# Designing a minibinder against canine interleukin-4

The binder covers a patch of dog interleukin-4 formed by helices and a connecting loop, where arginines and tyrosines lie beside small polar side chains. All complexes described here are computer models, and the binding outcomes are predictions drawn from them, not measurements.

Target sequence: HNFNITIKEIIKMLNILTARNDSCMELTVKDVFTAPKNTSDKEIFCRAATVLRQIYTHNCSNRYLRGLYRNLSSMANKTCSMNEIKKSTLKDFLERLKVIMQKKYYRH

Starting binder, 87 residues: MSETEKRLRELLSKLGEDNYTEEEVDELLRILAELMKKGEPAAFDVLDEMMDILTPDKARKAIEMAKKAGNELLARIMENILKDKEQ

On binder helix 3, P41 and F44 rest against target R53, D45 hydrogen-bonds to target Y69 and S73, and D48 pairs with target R66 and R70. Helix 5 lies over target Y56 and the following loop. Each step mutates the parent sequence, meaning the best design so far.

1. Binder L47, on helix 3, only grazes target Y56. Does L47A make this a better binder in the model? Yes, it does, and the mutation is kept. Alanine makes no lasting target contact, while binder N80 trades its hydrogen bonds to target S61 and the loop backbone for one to the target N59 side chain. Removing bulk beside target Y56 may let the helices settle more comfortably.

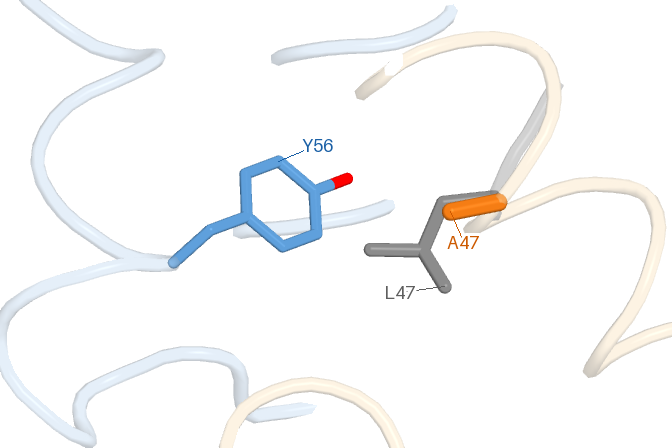
L47A beside target Y56, with the old side chain in gray, the new one in orange and the target in blue. Throughout, dashed lines are the polar contacts of just the one model drawn; the description keeps to bonds found in a majority of the models.

2. Binder D45 hydrogen-bonds to target Y69 and S73, and binder I77 rests on target Y56, while E17 and D26, on binder helices 1 and 2, have no stable partners. Does E17S/D26M/D45E/I77V leave predicted binding intact? No, it impairs binding severely. The model cannot place the binder reliably. Reduced cover over target Y56 is one possible cause, but the mutations cannot be judged separately.

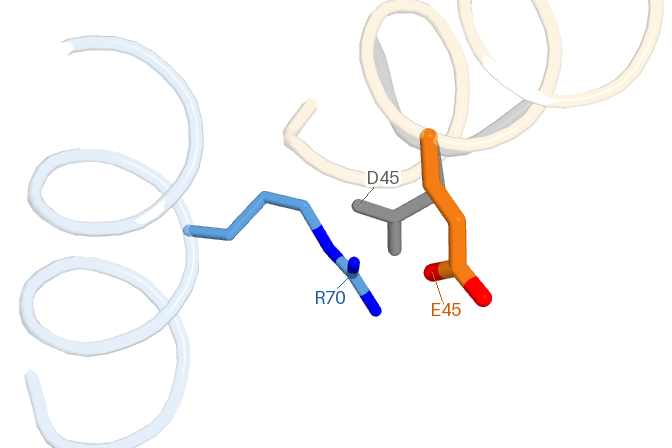
D45E with target R70, the old binder superimposed on the new pose.

3. Binder N80, on helix 5, leans against target N59 and hydrogen-bonds to it. Does N80H bring about stronger predicted binding than that of the parent sequence? No, binding weakens sharply. No trustworthy complex emerges, perhaps because a rigid imidazole ring fits against this loop less easily than a small amide.

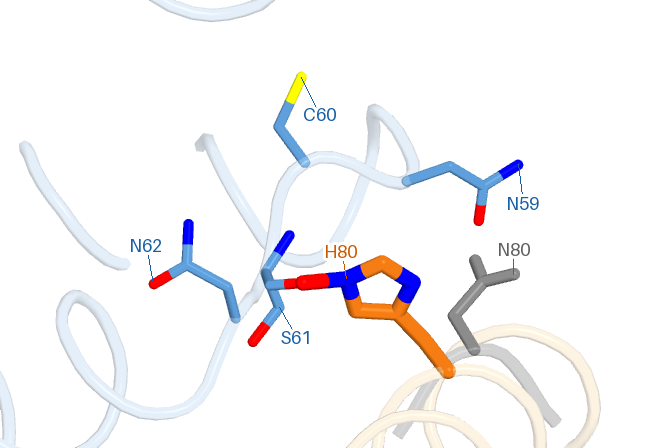
N80H with target N59, C60, S61 and N62.

4. Binder L15, on helix 1, has no regular contact with the target. Is L15V expected to make a better binder? No, a worse one. Valine makes no contact either, but binder D45 loses its hydrogen bond to target S73, binder N80 shifts its bonding to the target loop backbone, and binder R76 meets target N59. Altered packing within the binder may be reaching the interface indirectly.

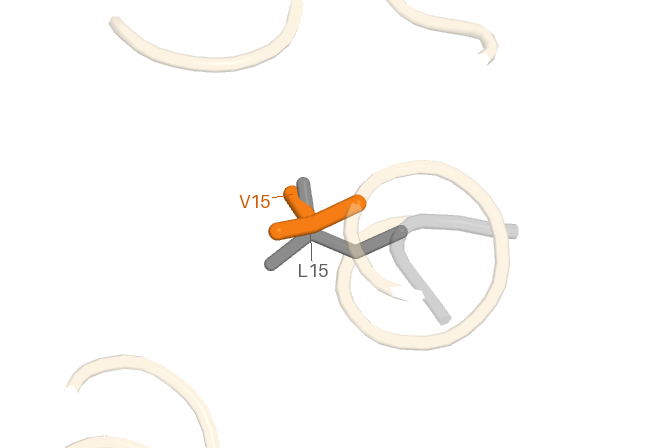
L15V, with no target residue near enough to draw.

5. Binder P41 touches target R53, I77 and I81 cover target Y56, and I81 also meets target R66. Binder D84 contacts target N62, bonds to the R63 backbone and forms a salt bridge with R66. Does P41Q/I77Y/I81T/D84Q leave modelled binding intact? No, it does great damage. The binder's position becomes uncertain. Reshaping so much nonpolar surface could explain this, though no single mutation can be blamed.

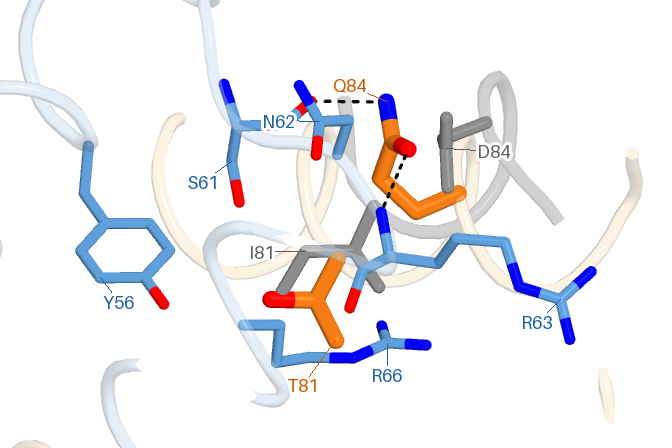
D84Q and I81T with target Y56, S61, N62, R63 and R66.

6. Binder P41 and F44 meet target R53, with F44 also against target Y56 and T57. Binder M1 brushes target K78, and binder K85 brushes target R63 and R66. Does M1Q/P41E/F44Y/K85D bring about stronger computed binding? No, it becomes far weaker. There is no dependable complex to inspect. Disturbed packing at binder positions 41 and 44 is plausible, but is not isolated here.

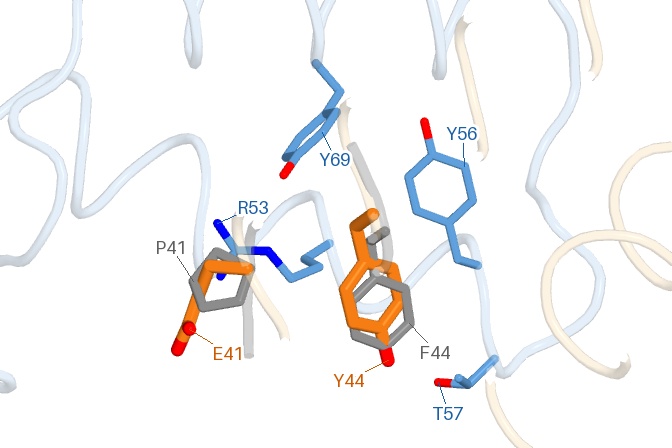
F44Y and P41E with target R53, Y56, T57 and Y69.

7. Binder L73, on helix 5, lightly touches target T57. Does L73F make a better binder by prediction? No, a much worse one. The model finds no convincing arrangement. A broad, stiff ring may be hard to accommodate where a more flexible chain fits.

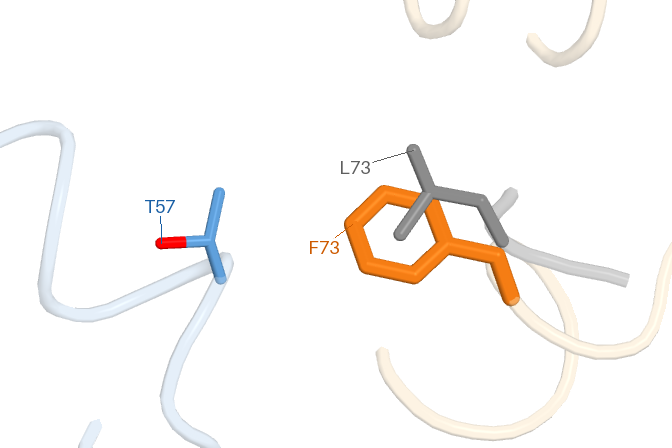
L73F with target T57.

8. Binder I81, on helix 5, sits against target Y56 and R66. Does I81V leave predicted binding intact? No, it impairs binding badly. Although only a methylene group is removed, the binder has no reliable placement. This position may need a side chain long enough to reach target R66.

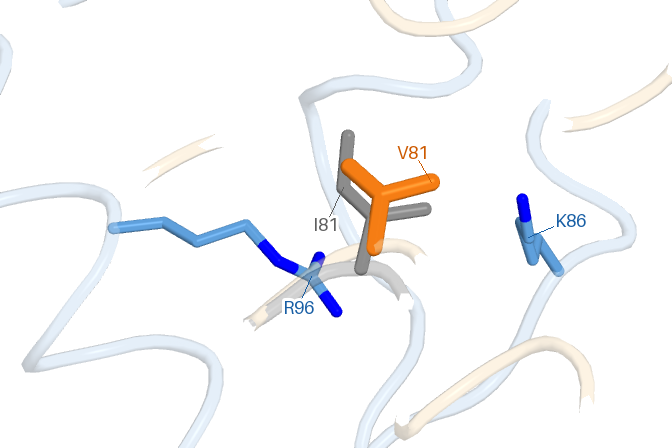
I81V with target K86 and R96, the old binder overlaid on the new pose.

9. Binder G39, in the loop before helix 3, has no stable partner. Binder D45 bonds to target Y69 and S73, L73 skims target T57, and I81 meets target Y56 and R66. Does G39D/D45E/L73K/I81Q bring about stronger predicted binding? Yes, slightly stronger binding results, and all four mutations join L47A in the parent sequence. D39 forms a salt bridge with target R53, E45 keeps the bond to target S73, K73 lies against target T57, and Q81 against target R66. Binder F44, D48 and R76 gain packing against target Y69, R70 and T57 respectively, while binder P41 leaves target R53 and binder N80 leaves target N59. The new charge pair may offset these losses, but the credit belongs to the group.

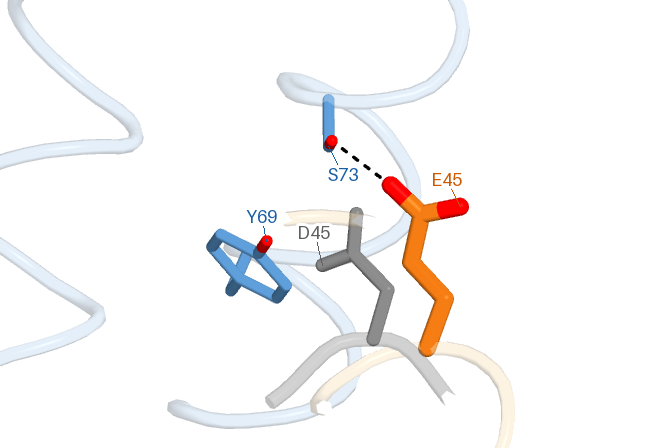
D45E with target Y69 and S73.

10. Binder D39 now rests against target R53 in a salt bridge. Does D39Y make a better binder in the model? No, a far worse one. The complex is no longer well defined. Tyrosine removes the negative charge and adds bulk, and either change could spoil the pairing with arginine.

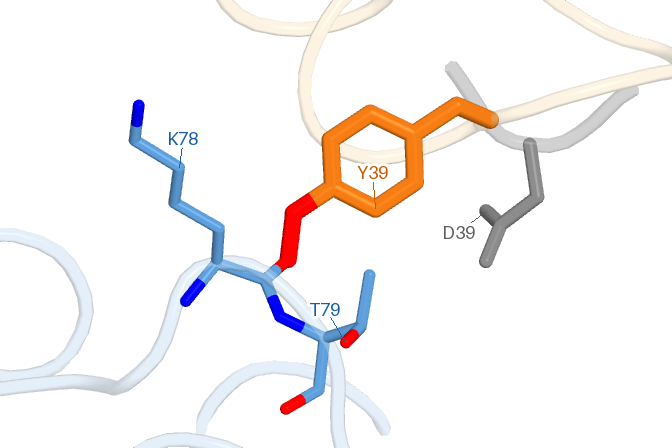
D39Y with target K78 and T79, the old binder superimposed on the new pose.

11. Binder F44 nestles among target R53, Y56 and Y69, while binder D48 bonds to target Y56 and touches R70. Binder D84 engages target N62, R63 and R66, and binder M1 grazes target K78. Does M1W/F44I/D48M/D84H leave computed binding intact? No, it impairs binding greatly. The resulting placement is too uncertain to read. Losing a central aromatic ring and acids that face arginines is a likely cause, though their shares are unknown.

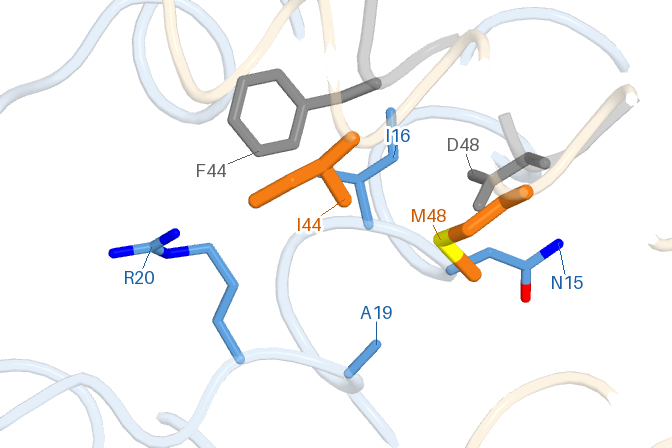
D48M and F44I with target N15, I16, A19 and R20, the old binder overlaid on the new pose.

12. Binder K37, on helix 2, makes no persistent target contact. Does K37E bring about stronger predicted binding than that of the parent sequence? Yes, stronger binding results, and the mutation is carried forward. E37 has no direct partner either, but a salt bridge appears between binder E5 and target K78. Swapping a positive charge for a negative one probably suits this arginine-rich surface even at a distance.

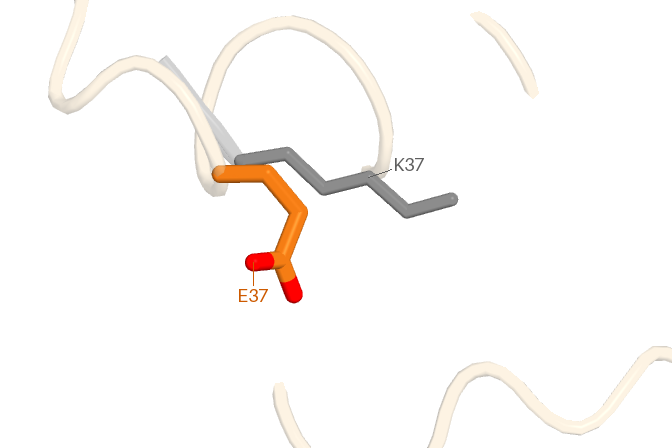
K37E, with no target residue near enough to draw.

13. Binder D84, on helix 5, bonds to the backbone of target R63 and forms a salt bridge with target R66. Is D84H expected to make a better binder? No, a slightly worse one. Histidine bonds instead to the backbone of target N59 and S61. Binder N80 loses its bonds to the backbone of target Y56 and H58, while binder E40 pairs with target K78. The new contacts may not quite repay those given up, including the link to target R66.

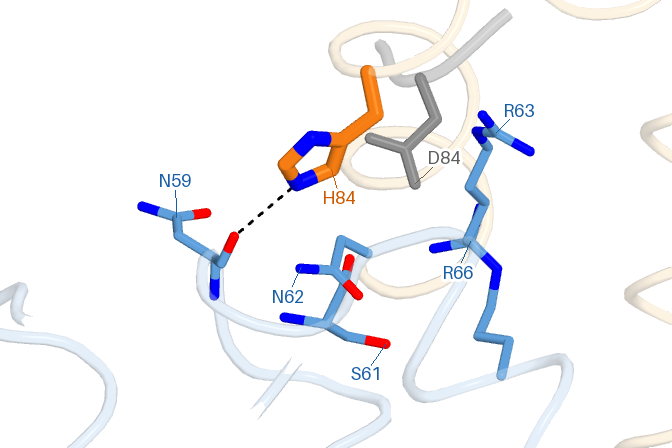
D84H with target N59, S61, N62, R63 and R66.

14. The parent sequence still has D84 engaging target R63 and R66. Does D84Q leave predicted binding intact? Yes, and it improves it, so the mutation is kept. Glutamine hydrogen-bonds to target R66 and the S61 backbone. Binder R76 gains a bond to the backbone of target T57, while binder N80 loses one to that of target Y56. The longer amide may succeed by reaching the loop while still holding the arginine, which histidine does not do. The combined result in step 5 gives no sign of this benefit.

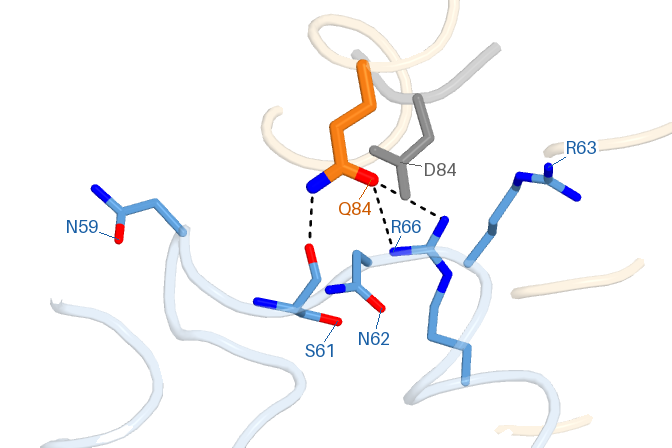
D84Q with target N59, S61, N62, R63 and R66.

15. Binder D39 remains paired with target R53. Does the reversion D39G bring about stronger modelled binding? No, binding weakens drastically. The model cannot settle on a placement. Glycine is tolerated here before step 9, so the interface seems to have come to depend on this salt bridge as other positions changed.

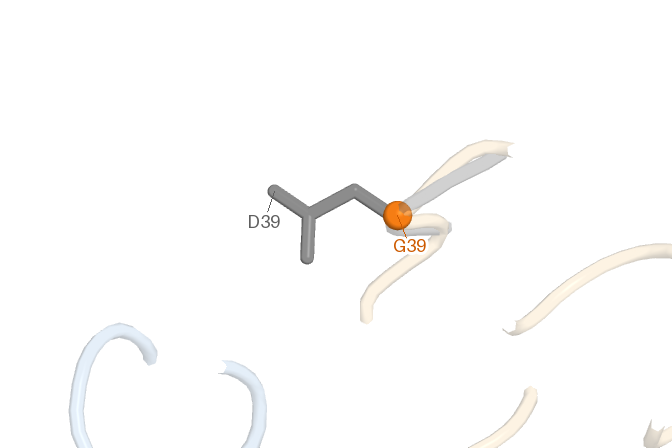
D39G, the old binder superimposed on the new pose, with no target residue near enough to draw.

16. Binder E5, on helix 1, now makes only glancing contact with target K78. Does E5D make a better binder by prediction? No, it is about the same, and the parent sequence stays. D5 forms a salt bridge with target K78, and the backbone of binder D39 bonds to target R53. However, binder D48 loses its salt bridge with target R66, and binder R76 its bond to target T57. The gains and losses appear to cancel.

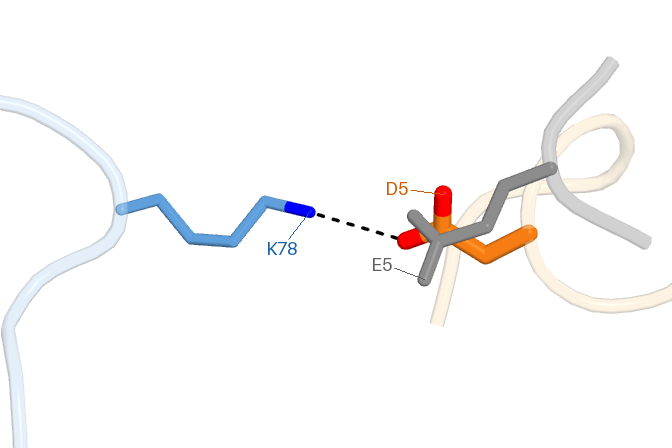
E5D with target K78.

17. Binder P41, near the start of helix 3, hydrogen-bonds through its backbone to target Y69. Does P41I leave predicted binding intact? No, it impairs binding severely. No credible complex is found. Isoleucine also has a backbone carbonyl, so that bond alone does not explain the loss. Proline's compact ring may set the local shape that positions binder D39 and F44.

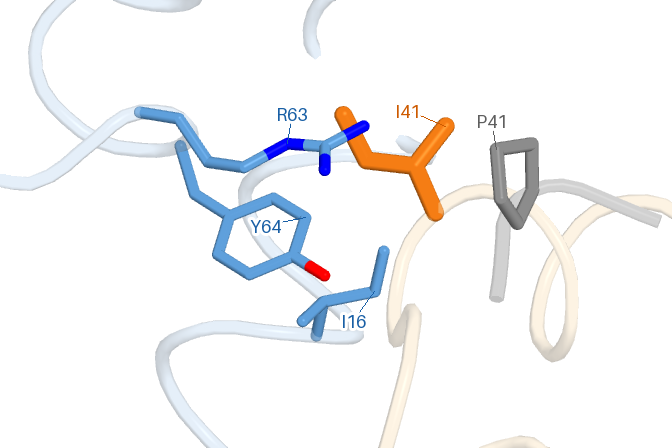
P41I with target I16, R63 and Y64, the old binder overlaid on the new pose.

The best design is the one from step 14. It carries K37E/G39D/D45E/L47A/L73K/I81Q/D84Q and is predicted to bind far better than the starting binder, with a confidently modelled interface.

Final sequence: MSETEKRLRELLSKLGEDNYTEEEVDELLRILAELMEKDEPAAFEVADEMMDILTPDKARKAIEMAKKAGNEKLARIMENQLKQKEQ

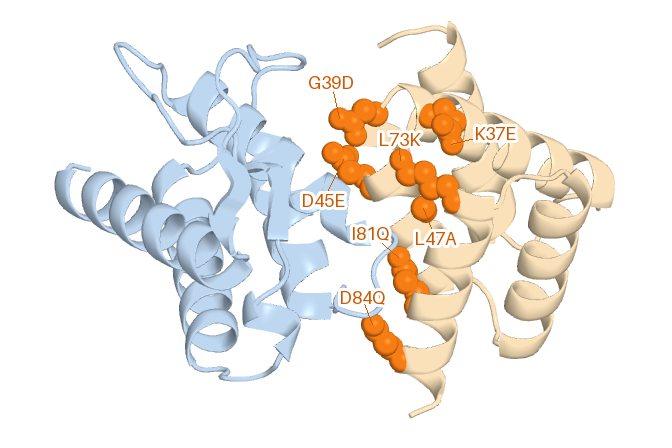
The whole final complex, with the target in pale blue, the binder in pale orange and the side chains that differ from the start as orange spheres.

Against this target, the predictions favor a nonpolar center flanked by acids. Binder F44 lies among target R53, Y56 and Y69, and binder I77 covers target Y56 and T57. Around them, binder D39 pairs with target R53, D48 with target R66 and R70, and E45 bonds to target S73. Of these binder positions, only 39 is tested alone, so the case for the others rests on contacts and combined mutations.

Along helix 5, the models favor amides at binder positions 80 and 84 to meet the target's loop backbone, a flexible chain at 73, and enough length at 81 to reach target R66. They also favor proline at binder position 41, a small residue at 47, and glutamate over lysine at 37. They argue against rings at 39, 73 and 80, valine at 15 or 81, and removing the acid at 39 once the interface has formed around it.